User: My target is a bacterial YbaK/aminoacyl-tRNA synthetase-associated domain-containing protein: MSDPSTALFDYLENLGIKTSTHAHVPLFTVEDSQKLRGDLPGLHSKNLFVKDKKDALWLVVAEENTEIRMNHLHKTLGCARLSFGKPELLLETLGVIPGSVTPFALINDHARKVNFALDSKLAKGDILNFHPLRNDRTTTIQSDDLLRFITSLGYEIRIVDFDEEIGSF

The starting design is an 84-residue minibinder: GLTKKEILAMGLELIKSQLKTPEERKEFIEKQISGDMFEQLEILADSVDEDEELDEEDLEDIEESKEAIAESAKFLEEIAKENQ

How does it sit?

Expert: Its three helices cover a largely hydrophobic surface that includes the target's Phe28, Phe84, Leu91 and Pro98, while acidic binder residues pair with the target's Lys53 and Arg81. All structures and binding outcomes here are computed, not measured.

User: The first trial swaps binder lysine 31 to arginine. Lys31 rests against the target's Phe28. Verdict?

Expert: Neutral, by prediction. Arginine keeps that contact and reaches the target's Thr29, but binder Gln32 leaves Phe28. The starting design remains the current lead.

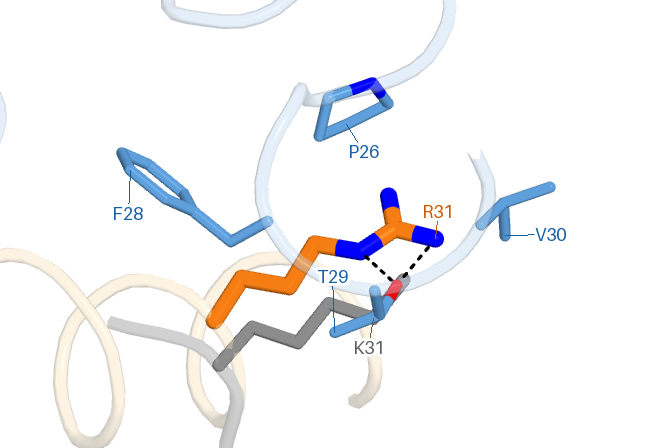
Lysine 31 to arginine, with the old side chain gray, the new one orange, and target Pro26, Phe28, Thr29 and Val30 blue. Only one of the repeated predictions is pictured each time, with dashes for its possible hydrogen bonds; a bond that most other predictions lack is treated as absent in the text.

User: Next come aspartate 36 to methionine and glutamate 71 to arginine. Asp36 touches target Pro98 and hydrogen-bonds to the Gly99 backbone; Glu71 touches target Pro87 and pairs with Lys86, near Glu88. How does this variant compare?

Expert: It is predicted to bind far more tightly and becomes the current lead. Met36 lies against target Pro98 and Gly99 without the hydrogen bond, while Arg71 forms a salt bridge with target Glu88. Either nonpolar packing or the new charge pair could be responsible; this trial cannot separate them.

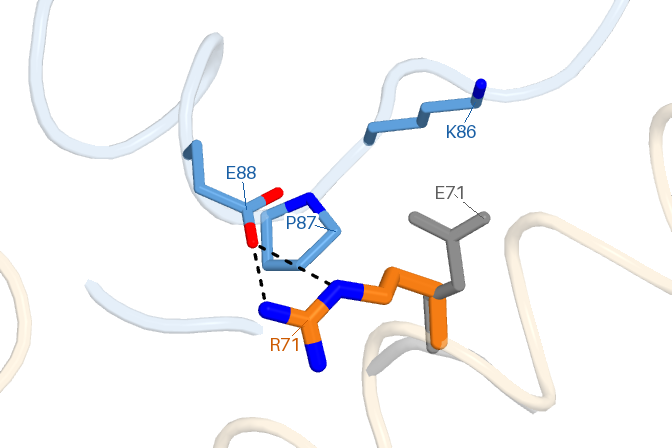
Glutamate 71 to arginine, beside target Lys86, Pro87 and Glu88.

User: Binder Asp58 pairs with target Arg81, and binder Glu64 with target Lys53 while touching Ser83. Is aspartate 58 to valine, plus glutamate 64 to aspartate, expected to increase affinity?

Expert: No; little change is expected, and neither is kept. Val58 trades its salt bridge for contact with target Asn71, while Asp64 preserves its own, perhaps leaving the balance even.

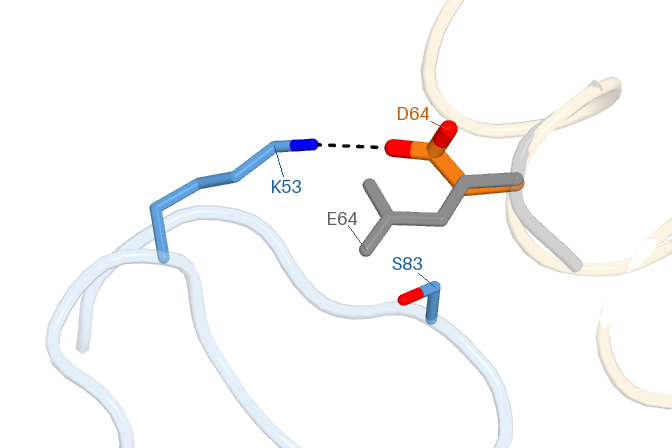
Glutamate 64 to aspartate, beside target Lys53 and Ser83.

User: Binder Lys31 leans on target Phe28, and binder Ile79 grazes target Ile97. Does lysine 31 to tyrosine, with isoleucine 79 to phenylalanine, improve recognition?

Expert: No, predicted recognition worsens sharply, so both are dropped. The rings find no new partners, and binder Gln32 and Met36 lose packing against the target. Added bulk may shift the second helix, though neither swap can be blamed individually.

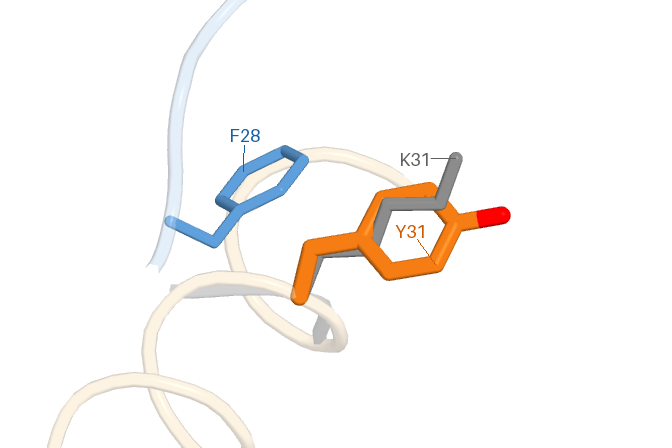
Lysine 31 to tyrosine, beside target Phe28.

User: I only have budget for improvements. Binder Phe75 nestles among target Pro87, Glu88, Leu91 and Pro98. Does phenylalanine 75 to alanine qualify?

Expert: It doesn't; predicted binding falls steeply, and Phe75 stays. The variant cannot be placed reliably on the target, so its contacts are unknown. A methyl group probably cannot fill the space the ring leaves.

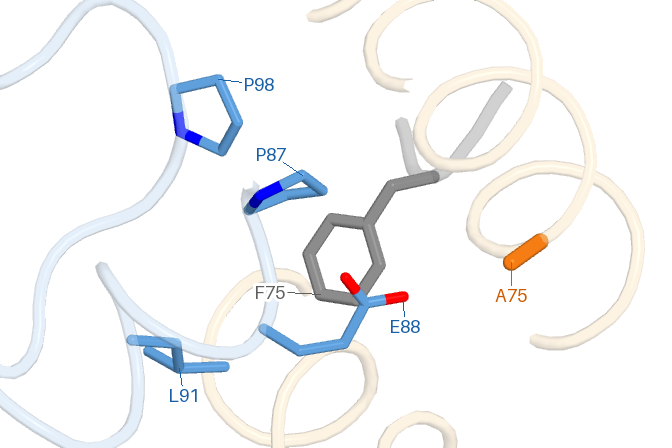
Phenylalanine 75 to alanine, laid onto the earlier design's pose beside target Pro87, Glu88, Leu91 and Pro98.

User: Binder Arg71 touches target Pro87 and pairs with Glu88. Hypothetically, would arginine 71 to glutamate make binding worse or better?

Expert: Better, in the model, making this the current lead. Glu71 regains its salt bridge to target Lys86, despite the like charge of Glu88 nearby. The contacts don't clearly explain that preference. However, Met36 is now the only difference from the start, so it earns credit for the earlier gain, plausibly because a nonpolar side chain suits target Pro98 and Gly99.

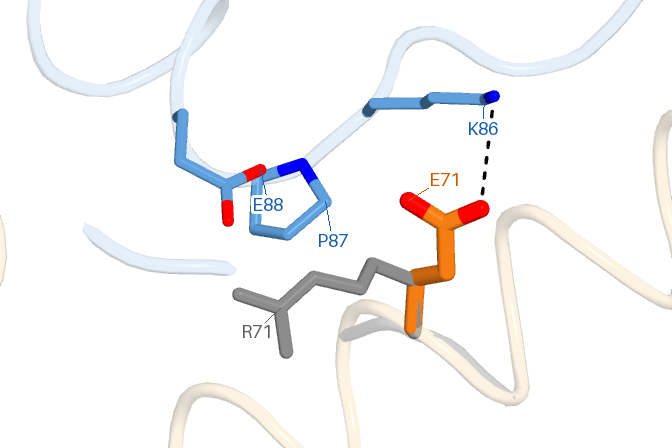
Arginine 71 to glutamate, beside target Lys86, Pro87 and Glu88.

User: Binder Ser17 skims the target's N-terminus, while binder Phe75 occupies its patch around target Pro87 and Leu91. Verdict on serine 17 to leucine with phenylalanine 75 to leucine?

Expert: Neutral, as computed, so neither carries forward. Leu17 lies along target Met1 through Pro4, while Leu75 retains only Pro87. A gain may offset a loss, or leucine may simply be an adequate substitute for the ring.

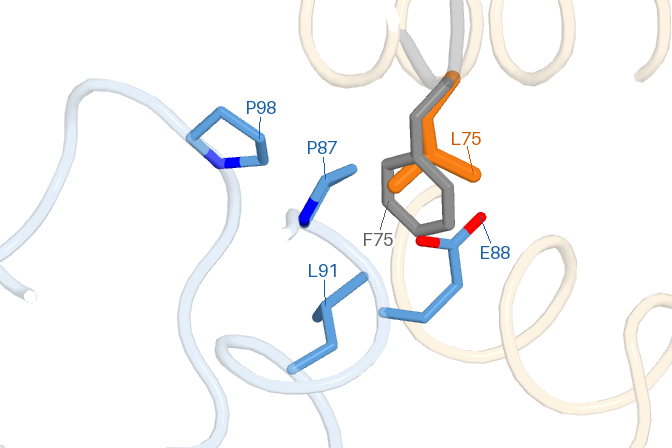
Phenylalanine 75 to leucine, beside target Pro87, Glu88, Leu91 and Pro98.

User: Binder Met10 presses on target Leu91. Describe how the methionine 10 to tyrosine variant binds compared with the current lead.

Expert: It is predicted to bind more weakly, so Met10 stays. Tyrosine keeps Leu91 and reaches target Met1, but binder Leu14 and Gln32 lose target Val96 and Ile97, respectively. The rigid ring may disturb packing that flexible methionine allows.

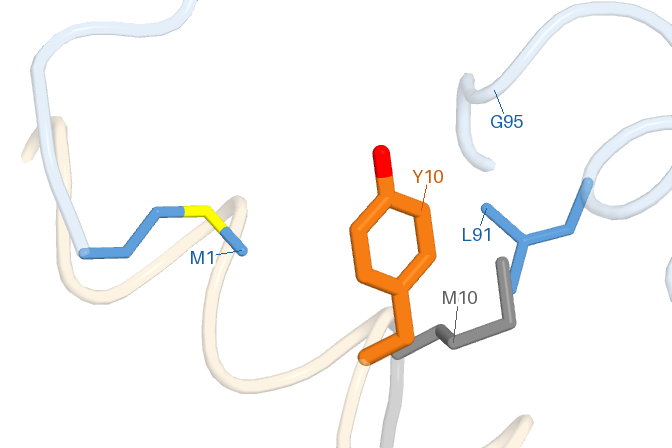
Methionine 10 to tyrosine, beside target Met1, Leu91 and Gly95.

User: Binder Ser65 touches target Phe84 and hydrogen-bonds to its backbone. Is serine 65 to leucine expected to increase affinity?

Expert: No; a large decrease is expected, and Ser65 stays. Leucine touches target Met70, Ser83 and Phe84, but the hydrogen bond disappears, as does the salt bridge from binder Asp61 to target Lys53. This spot seems to need something small and polar.

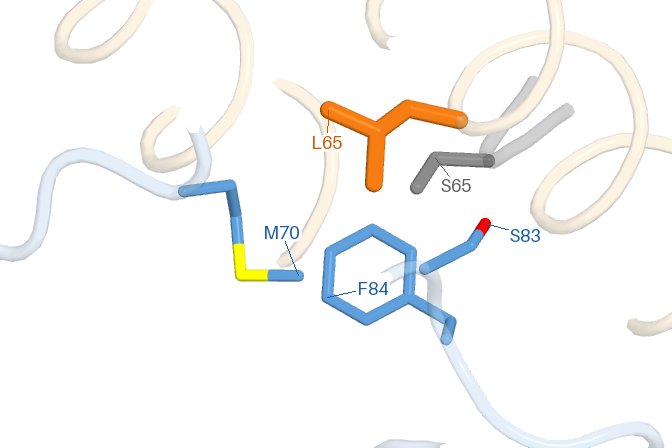
Serine 65 to leucine, beside target Met70, Ser83 and Phe84.

User: Binder Ile7 sits against target Glu88, Leu91 and Glu92. Does isoleucine 7 to leucine improve recognition?

Expert: Yes, predicted recognition improves, and this becomes the current lead. Leu7 keeps the same partners. Binder Leu2 gains a backbone hydrogen bond to target Glu92, and binder Lys4 meets target Glu88, although some packing elsewhere is lost. Leucine's different branching may seat the start of the helix better.

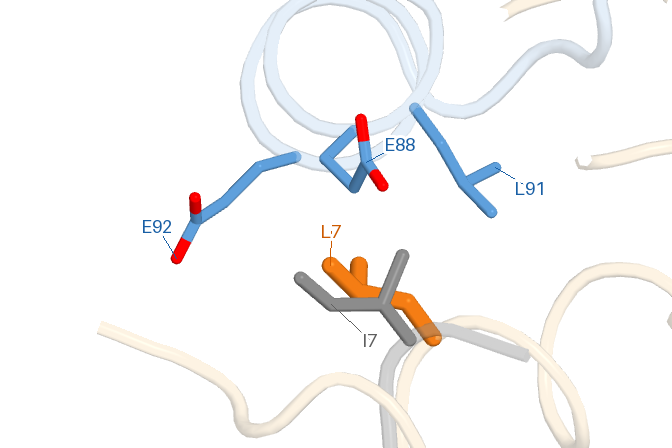
Isoleucine 7 to leucine, beside target Glu88, Leu91 and Glu92.

User: Binder Leu7 holds those partners, and binder Glu39 touches target Thr29 and Val30, hydrogen-bonding to the latter's backbone. Does leucine 7 to isoleucine, with glutamate 39 to isoleucine, qualify for my budget?

Expert: It doesn't; predicted binding drops greatly, and both are discarded. Ile39 has no stable hold on the target, and although Ile7 keeps its partners, the contacts from binder Leu2 and Lys4 vanish. The drop seems larger than undoing Leu7 would explain, suggesting that Glu39 matters too.

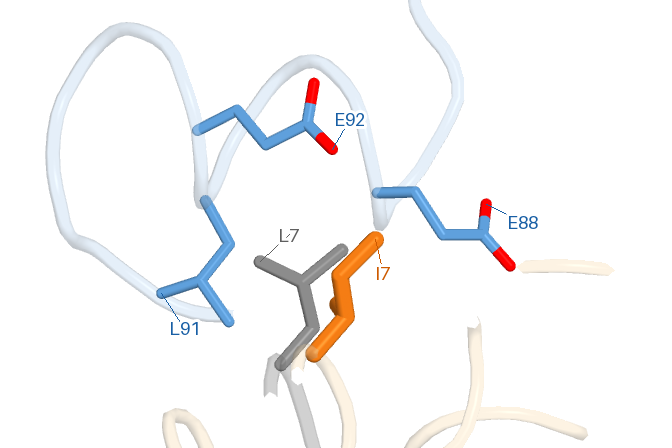
Leucine 7 to isoleucine, beside target Glu88, Leu91 and Glu92.

User: Binder Phe75 now touches target Pro87, Glu88 and Leu91. Would phenylalanine 75 to lysine make binding worse or better?

Expert: Much worse, by prediction, so Phe75 remains. Lysine touches only Pro87, forming no salt bridge with Glu88, and binder Leu2 and Lys4 lose their contacts. Leucine here also kept only Pro87, so the trouble may be placing a charge on a largely nonpolar patch.

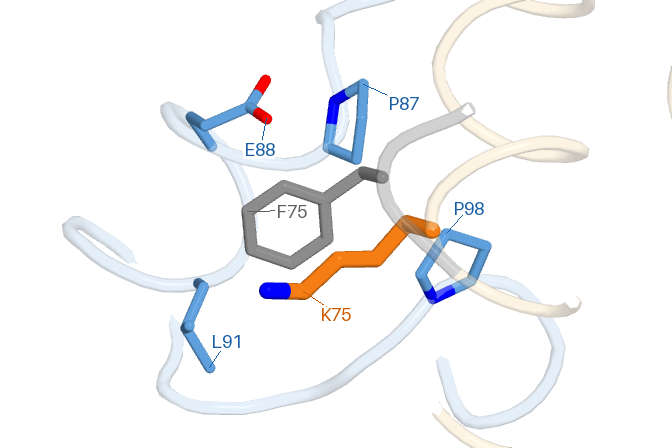
Phenylalanine 75 to lysine, beside target Pro87, Glu88, Leu91 and Pro98.

User: Binder Glu71 pairs with target Lys86, touches Pro87 and lies near Glu88. Verdict on glutamate 71 to serine?

Expert: Neutral, in the model; the current lead stands. Serine keeps only Pro87. Losing an attraction and a repulsion together may roughly cancel out.

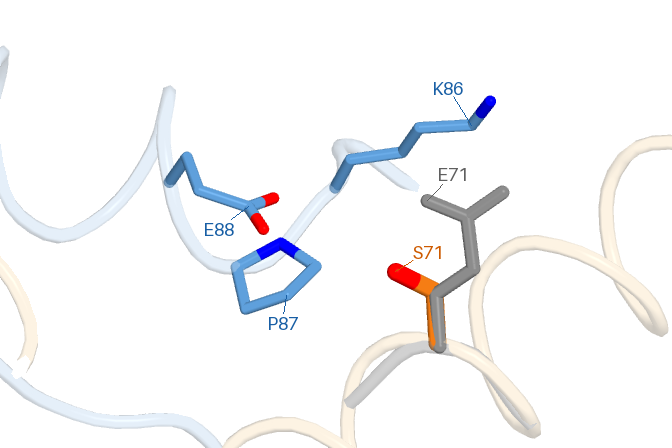
Glutamate 71 to serine, beside target Lys86, Pro87 and Glu88.

User: Binder Asp46 just brushes target Glu67, Ile68 and Arg69. How does the aspartate 46 to lysine variant compare?

Expert: It is predicted to bind about as well as the current lead and is not kept. Lysine only grazes Glu67, probably too loosely for the reversed charge to matter.

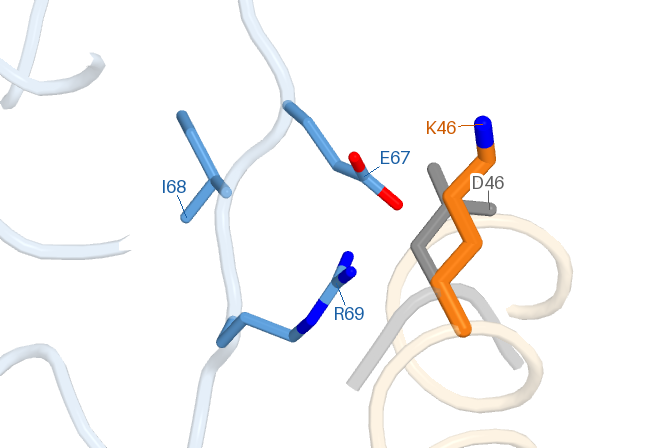
Aspartate 46 to lysine, beside target Glu67, Ile68 and Arg69.

User: Binder Leu2 hydrogen-bonds through its backbone to target Glu92. Is leucine 2 to lysine expected to increase affinity?

Expert: No; essentially no change is expected, and Leu2 stays. Lysine makes the same backbone bond, which presumably depends little on the side chain.

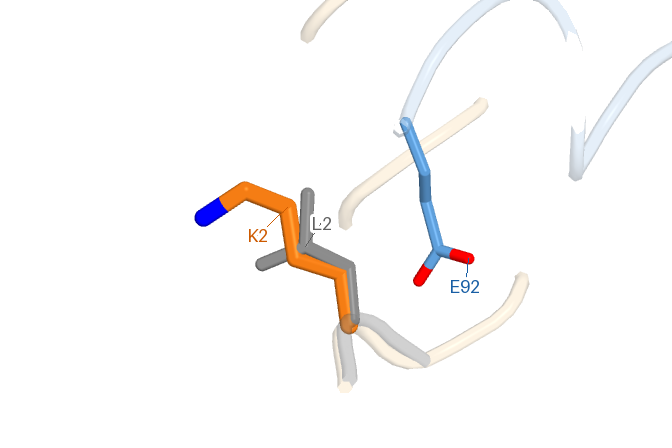
Leucine 2 to lysine, beside target Glu92.

User: Which design comes out best overall?

Expert: The one carrying aspartate 36 to methionine and isoleucine 7 to leucine: GLTKKELLAMGLELIKSQLKTPEERKEFIEKQISGMMFEQLEILADSVDEDEELDEEDLEDIEESKEAIAESAKFLEEIAKENQ

It is predicted to bind far better than the start, with a confidently modelled interface.

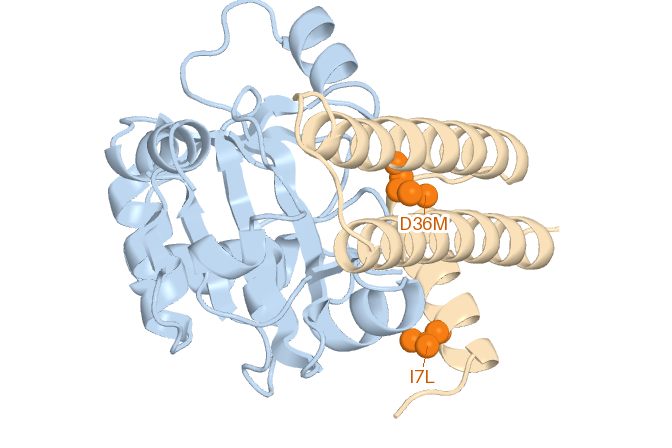
The final complex, with the target pale blue, the binder pale orange, and side chains that differ from the start as orange spheres.

User: What does this target want from a binder?

Expert: The predictions favor well-fitted hydrophobic side chains: methionine at binder position 36 over target Pro98 and Gly99, leucine at 7 and flexible methionine at 10 against target Leu91, and a large nonpolar residue at 75 beside target Pro87. They also favor hydrogen bonds to the target's backbone, from small Ser65 to Phe84 and probably from Glu39 to Val30.

Charge matters less in the models at binder positions 2 and 46, while at 71 glutamate is preferred to arginine and serine does about as well as glutamate. The predictions argue against alanine or lysine at 75, leucine at 65, tyrosine at 10, and aromatic rings added at 31 and 79 together. Reaching more target residues is not enough when the contacts around them are lost.